Interface substitutions in an antibody Fv directed at FliW

The target was the flagellar assembly factor FliW of Carboxydothermus hydrogenoformans: MFILRLFSPAFGEIEADESQIFSFPEGLPGFSHLKKFLLIRHRDNSPFFFLIAIDEPEIYFILIEPSRLLADYHVELSCEQQGLLHLSEETPVLSLNIVRIPPEAKEMIINLKAPVVFNLQEKIARQIILDADYPVRYPIPLSKVKEKADAGTK

The starting Fv comprised heavy (HC) and light (LC) variable domains, each numbered sequentially: VH: QVQLQQSGPGLVKPSQTLSLTCAISGDSVSSREAAWNWIRQSPSRGLEWLGRTYYQVNWDNDYAESVKSRITINPDTSKNQFSLQLNSVTPEDTAVYYCARDLYETGNYWGAFDIWGQGTMVTVSS VL: DIQMTQSPSSLSASVGDRVTITCRTSQRINQYLHWYQQKPGKAPKLLIYGVSTLQSGVPSRFSGSGSGTDFTLTISSLQPEDFATYYCQQSDTFGQGTKVEIK

In silico complex, binder last:
Amino acid sequence: MFILRLFSPAFGEIEADESQIFSFPEGLPGFSHLKKFLLIRHRDNSPFFFLIAIDEPEIYFILIEPSRLLADYHVELSCEQQGLLHLSEETPVLSLNIVRIPPEAKEMIINLKAPVVFNLQEKIARQIILDADYPVRYPIPLSKVKEKADAGTK
Amino acid sequence: QVQLQQSGPGLVKPSQTLSLTCAISGDSVSSREAAWNWIRQSPSRGLEWLGRTYYQVNWDNDYAESVKSRITINPDTSKNQFSLQLNSVTPEDTAVYYCARDLYETGNYWGAFDIWGQGTMVTVSS
Amino acid sequence: DIQMTQSPSSLSASVGDRVTITCRTSQRINQYLHWYQQKPGKAPKLLIYGVSTLQSGVPSRFSGSGSGTDFTLTISSLQPEDFATYYCQQSDTFGQGTKVEIK
Repeated sequence: MFILRLFSPAFGEIEADESQIFSFPEGLPGFSHLKKFLLIRHRDNSPFFFLIAIDEPEIYFILIEPSRLLADYHVELSCEQQGLLHLSEETPVLSLNIVRIPPEAKEMIINLKAPVVFNLQEKIARQIILDADYPVRYPIPLSKVKEKADAGTK
Repeated sequence: QVQLQQSGPGLVKPSQTLSLTCAISGDSVSSREAAWNWIRQSPSRGLEWLGRTYYQVNWDNDYAESVKSRITINPDTSKNQFSLQLNSVTPEDTAVYYCARDLYETGNYWGAFDIWGQGTMVTVSS
Repeated sequence: DIQMTQSPSSLSASVGDRVTITCRTSQRINQYLHWYQQKPGKAPKLLIYGVSTLQSGVPSRFSGSGSGTDFTLTISSLQPEDFATYYCQQSDTFGQGTKVEIK
């Protein structure tokens, strides 16, 4: 069992194990040099996650699980894209979307065009630009997120 | 409300250094939500991206392979500007030079140039 | 090296026409595609980013679509102010441009 310790200005001292570490073979757009990220769920039953760069932990992204909020949103990968992620029918997959929450804003902005797709077995991930015509900037009211989170508590 | 204002000489002799400056108003050159680019345009080559400077954790640069050995882009945080220096110019460097801001969100890089300077015609001639 | 080819290189059209401009890349890359309008003597102006998202202040007659290596800019009803040169861009590469002229 590998225990990772790192310091992030946003999160302080973090302890995590290797099951939370993902390899990004091509990094992220604009951050191609960052190859390894730590994925942490905000809290139990939260739709939010944090993706923290291990080599530069000042760099992080807020992610959301869209299935909790957007019933009609579907991530369909081409055969080529599935191959880049080593996906088969049996592979456990997690798909999360980058969000931005502007200061004092009543909305969050979701990038529906380019989810981050995680191969949970091999611990690799990529941000994939979908063929489907989804917006890169999709606003959703924060009140709607709070309402769904409260209703989703079971 | 972000504006980019370019300055610099429009005539440069071969083998000398082309120097241009882009002043930023309405935004900060050190913004983590922007990258600051130089792009040139000529009839023979069209629009050609030259490079960028940006601040995330530290200052970094990306340069086009075609000019990588001759180009330097520097931020100046005290004047809220960024500059272009292109060494050893030839007549093939004659173009209109633009500075431009990347359309960029924290952790969600788009790579689109949403704000442009007015352009500076630079002629490289004996 | 990624190459981008626009079609047509130029076209003549009348006010009210539907105009379609295509951009083809030499290979698929995992990058966004953007469209610009440029009028003589002026800097390019961003129209569409992320394939299909209109920049603020851009009229709804402009639309973008496509995926993989094939992308399209459409002007549904050409207006007098739309006579210009249009460029696609992906990553650090621009297309060669499409000039839209008055017929």

All structures and effects were predicted by computation, and none was measured.

The first round combined HC p.Gly107Glu/LC p.Asn30Thr. The glycine had grazed FliW Phe61 and Ile98, while the asparagine had hydrogen-bonded to the target backbone at Gln127 and Ile129. When modeled, the pair appeared to impair binding severely. No reliable pose emerged, so crowding by glutamate and loss of the hydrogen bonds remained only possible explanations.

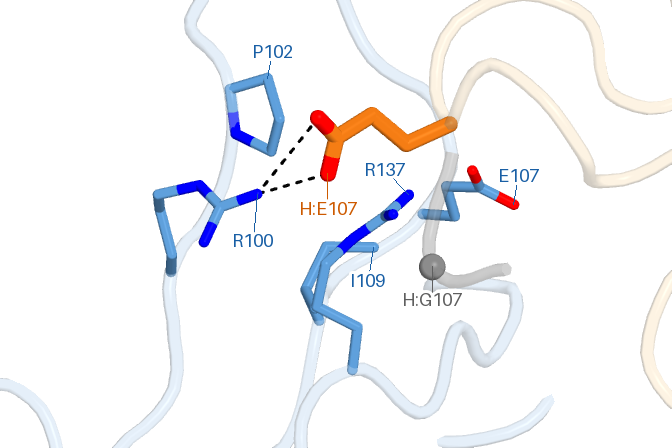
HC p.Gly107Glu (old residue gray, new orange) is shown with FliW residues in blue, including Arg100, Ile109 and Arg137. The close-ups each come from a single predicted structure, whose polar contacts are dashed; some don't hold up in repeat predictions, and the text doesn't count them.

Round two introduced HC p.Trp110His/LC p.Tyr32Glu. Both aromatic residues had contacted FliW Asn111 and Val136, and the tyrosine also lay against Ala114 and Ile129. The pair was notable for a large predicted loss of binding. The Fv could not be placed with confidence, perhaps because smaller, polar side chains suited this largely hydrophobic patch poorly.

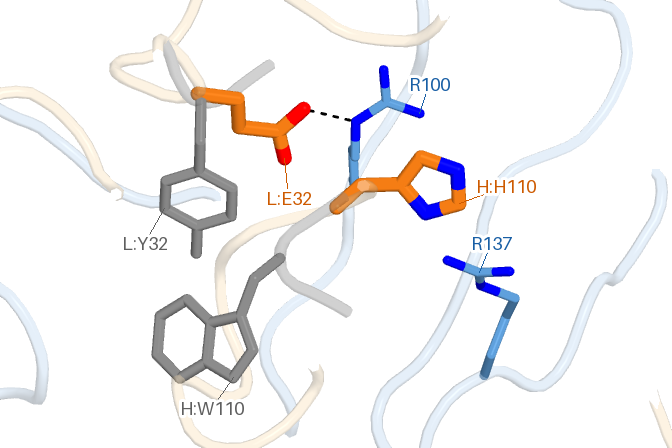
HC p.Trp110His/LC p.Tyr32Glu is shown with FliW Arg100 and Arg137.

In round three, HC p.Gln56Glu altered a residue that rested on FliW Phe31. It seemed to leave predicted affinity lower. The glutamate kept that contact but sat near FliW Glu56, suggesting charge repulsion, and LC Arg28 lost its salt bridge to FliW Asp131. The starting Fv remained the working design.

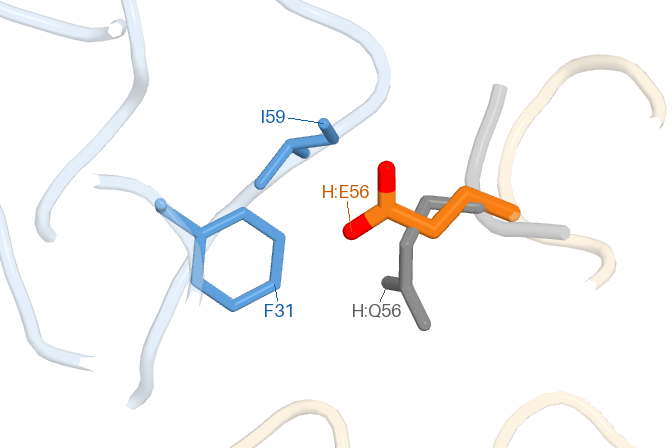
HC p.Gln56Glu is shown with FliW Phe31 and Ile59.

Round four tested HC p.Asp60Leu/p.Trp110Tyr. The aspartate had no persistent target contact, whereas the tryptophan lay against FliW Asn111 and Val136. This variant was predicted to engage FliW more strongly than the working design did, and replaced it. The tyrosine retained only Val136 and the leucine found no steady partner, so the contacts did not explain the gain.

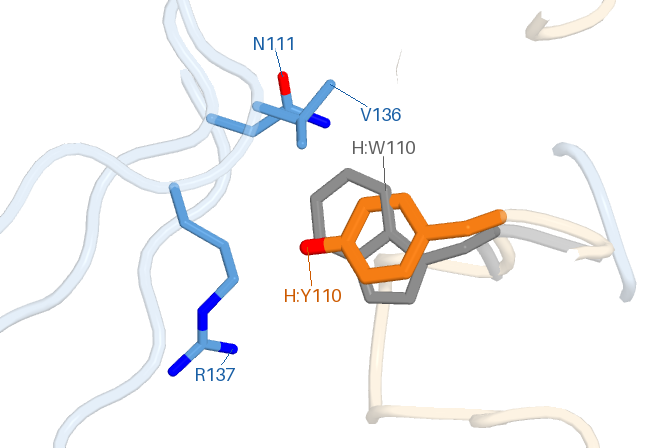
HC p.Trp110Tyr is shown with FliW Asn111, Val136 and Arg137.

Round five paired HC p.Tyr104Leu/LC p.Gly50Leu. The tyrosine had leaned on FliW Phe31, and the glycine had just reached Val136. In the model, binding appeared greatly impaired. HC Leu104 made no lasting contact, LC Leu50 met FliW Ile129, and the Fv shifted, breaking the hydrogen bond from HC Asn108 to FliW Asn111. Either the missing ring or the added bulk could have been responsible.

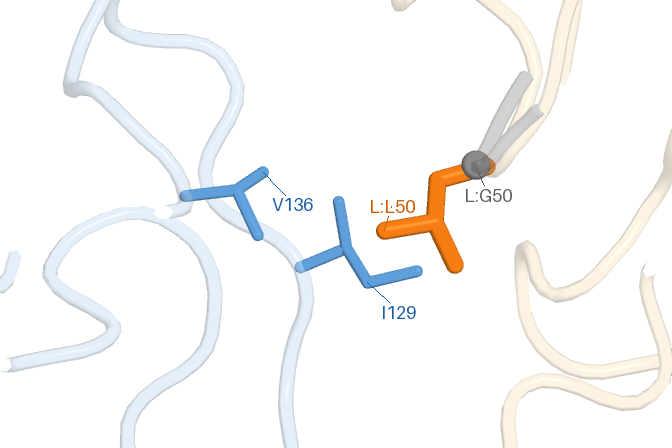
LC p.Gly50Leu is shown with FliW Ile129 and Val136.

In round six, LC p.Arg28His/p.Gly50Val replaced the arginine bridging to FliW Asp131 and the same glycine beside Val136. The combination was of interest for sharply weakening predicted binding. In an altered pose, the histidine touched FliW Glu80 and the valine touched Val136, while HC Glu105 lost its salt bridge to FliW Arg137. Lost charge and a branched side chain in a tight space were both plausible causes.

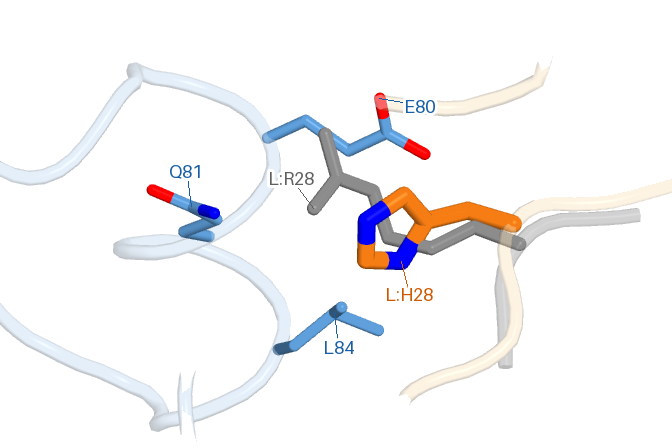
LC p.Arg28His is shown with FliW Glu80, Gln81 and Leu84.

Round seven applied HC p.Gln56Arg/LC p.Gly50Ala to the glutamine on FliW Phe31 and the glycine near Val136. These substitutions seemed to leave computed affinity higher, and both were carried forward. The arginine hydrogen-bonded to the backbone of FliW Gly30 and lay along Phe31 and His33. The alanine contacted FliW Val136, which LC Tyr49 ceased to do. A long hydrogen-bond donor and a snug methyl group may each have helped, but their effects were not separated.

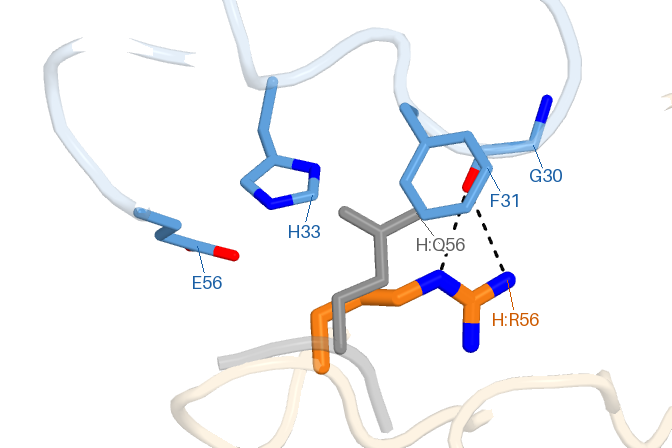
HC p.Gln56Arg is shown with FliW Gly30, Phe31, His33 and Glu56.

Round eight examined LC p.Tyr32Lys, removing a hydrogen bond to FliW Asn111 and a ring set against Ile129 and Val136. The variant was predicted to engage the target far less strongly than the working design did. It yielded no dependable pose. As in round two, a charged side chain was probably a poor substitute for the ring on this nonpolar surface.

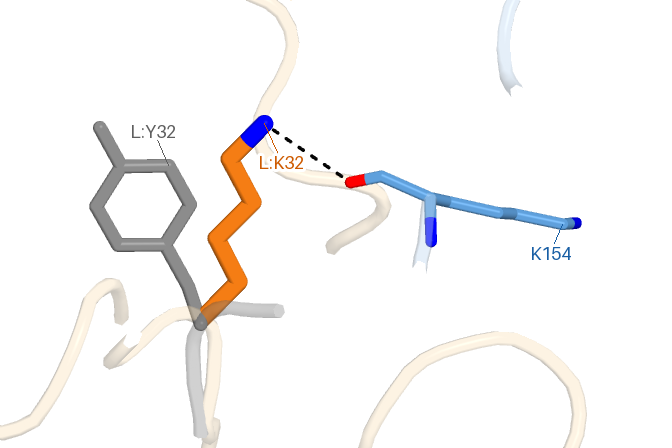
LC p.Tyr32Lys is shown with FliW Lys154.

In round nine, HC p.Tyr110Glu replaced another ring lying on FliW Val136. Modeled binding appeared essentially unaffected, and the tyrosine was kept. The glutamate formed a salt bridge with FliW Arg137, while HC Asn108 lost its hydrogen bond to FliW Asn111 and other HC residues reached FliW Lys154. Gains and losses presumably balanced.

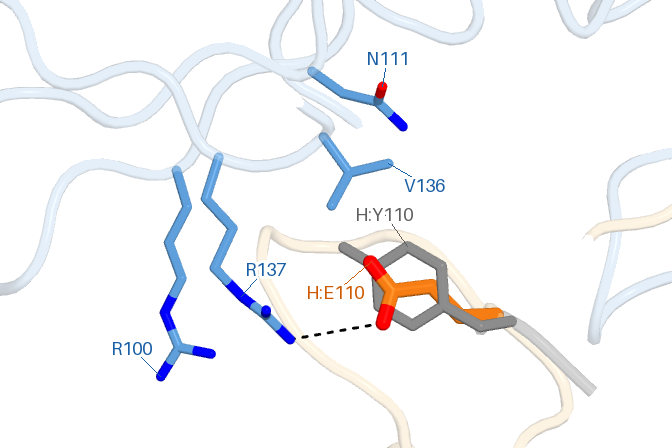
HC p.Tyr110Glu is shown with FliW Arg100, Asn111, Val136 and Arg137.

Round ten made the single substitution LC p.Arg28Lys at the salt bridge with FliW Asp131. It merited attention because predicted binding fell steeply although the charge was conserved. No trustworthy pose was obtained, but the result suggested a need for the reach or the paired hydrogen bonds of the guanidinium group.

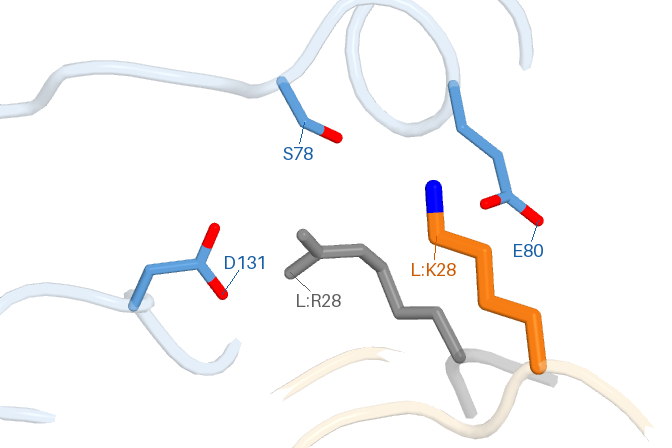
LC p.Arg28Lys is shown with FliW Ser78, Glu80 and Asp131.

In round eleven, HC p.Val57Ala shortened a side chain resting against FliW Glu56. Predicted affinity seemed higher, and the substitution entered the working design. The alanine preserved the contact and added a hydrogen bond to the same glutamate through its backbone, possibly because the smaller residue let the loop approach more closely.

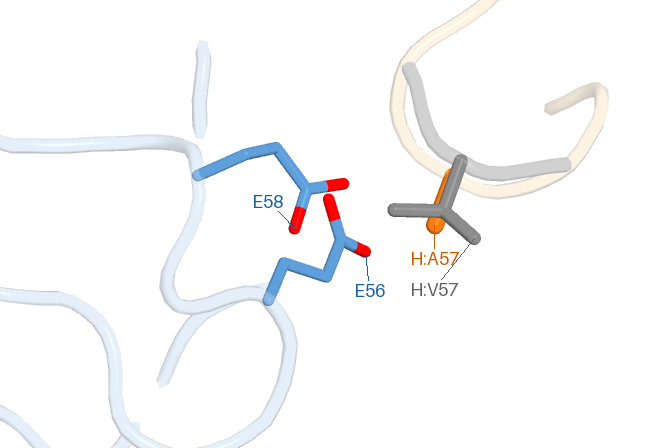
HC p.Val57Ala is shown with FliW Glu56 and Glu58.

Round twelve, HC p.Arg32Lys/p.Ala57His, changed an arginine salt-bridged to FliW Glu58 and the alanine bonded to Glu56. The variant was expected to engage FliW about as strongly as the working design did, and was not adopted. The lysine only brushed FliW Phe31 and Glu58, but the histidine kept the backbone bond and hydrogen-bonded to Glu58, which may have compensated.

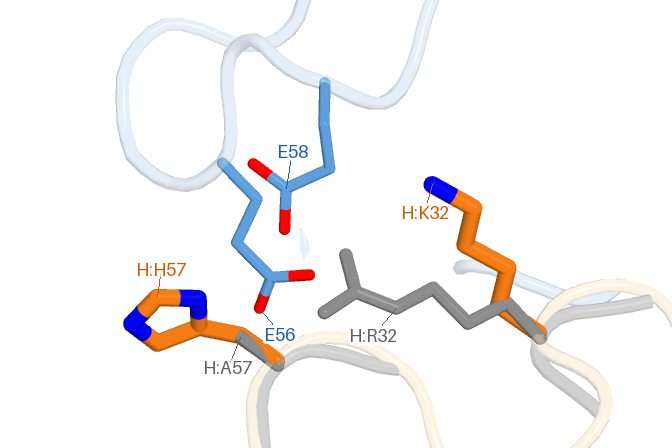
HC p.Arg32Lys/p.Ala57His is shown with FliW Glu56 and Glu58.

Round thirteen combined LC p.Arg28Lys/p.Thr53Met. The arginine had paired with FliW Asp131, and the threonine had skimmed Val136 and Arg137. As modeled, the pair appeared to impair binding. The lysine bridged instead to FliW Glu80, the methionine met Lys113 and Ile129, and the repositioned Fv lost the contacts of HC Arg56 with FliW Gly30 and Phe31. This was consistent with LC Arg28 helping to set the orientation, although the methionine may also have contributed.

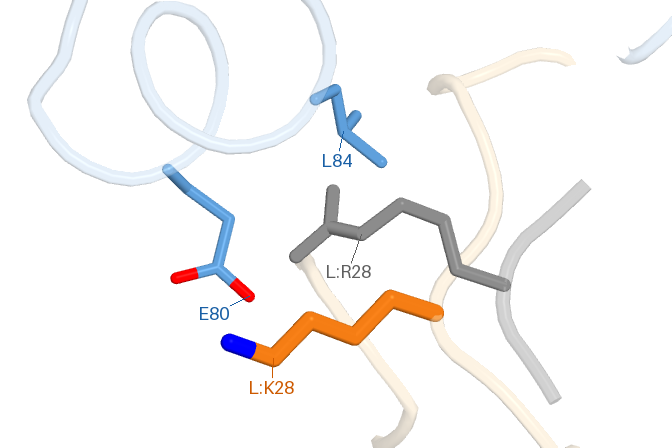
LC p.Arg28Lys is shown with FliW Glu80 and Leu84.

In round fourteen, HC p.Arg32Trp replaced the arginine paired with FliW Glu58. The substitution was informative in that it weakened predicted binding. The tryptophan settled against FliW Arg100 in a displaced pose, and HC Arg56 left FliW Gly30, Phe31 and His33. A bulky, neutral ring probably could not hold the loop beside the acidic site.

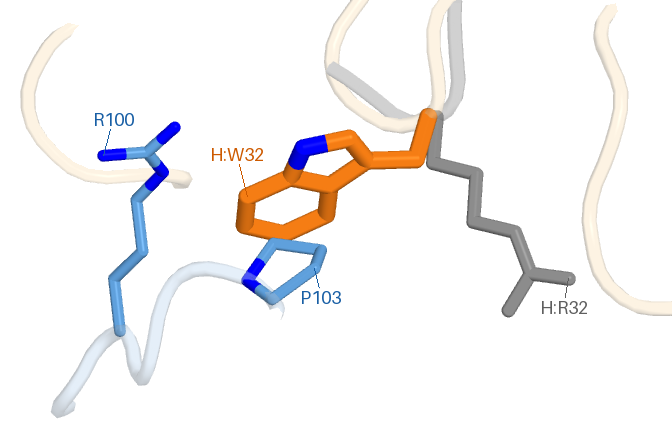
HC p.Arg32Trp is shown with FliW Arg100 and Pro103.

The best design was that of round eleven, carrying HC p.Gln56Arg/p.Val57Ala/p.Asp60Leu/p.Trp110Tyr and LC p.Gly50Ala. Its interface was confidently modeled, and its predicted binding far exceeded that of the starting Fv. Its sequence was: VH: QVQLQQSGPGLVKPSQTLSLTCAISGDSVSSREAAWNWIRQSPSRGLEWLGRTYYRANWLNDYAESVKSRITINPDTSKNQFSLQLNSVTPEDTAVYYCARDLYETGNYYGAFDIWGQGTMVTVSS VL: DIQMTQSPSSLSASVGDRVTITCRTSQRINQYLHWYQQKPGKAPKLLIYAVSTLQSGVPSRFSGSGSGTDFTLTISSLQPEDFATYYCQQSDTFGQGTKVEIK

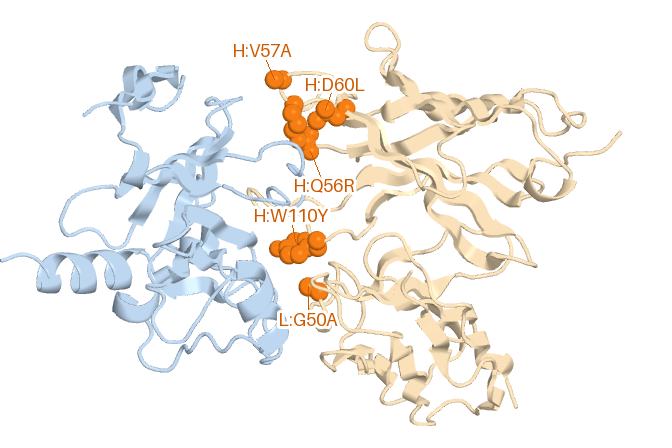
The final complex is shown with FliW pale blue, the Fv pale orange and the substituted side chains as orange spheres.

Overall, the predictions favored a light chain with arginine at LC 28 facing FliW Asp131, and tyrosine at LC 32 bonding to FliW Asn111 while covering Ile129 and Val136. In the heavy chain they favored alanine over valine at HC 57, beside FliW Glu56, and a polar partner for FliW Glu58, such as HC Arg32. Paired substitutions gave less direct support to arginine at HC 56 along the target's Gly30–His33 loop, leucine at HC 60, which touched FliW His33 in the final model, asparagine at LC 30 against the target backbone, and a small residue at LC 50. HC 110 accepted either tyrosine or glutamate. The predictions disfavored charge at LC 32, an acid at HC 56, tryptophan at HC 32, even lysine at LC 28 and, more tentatively, valine or leucine at LC 50.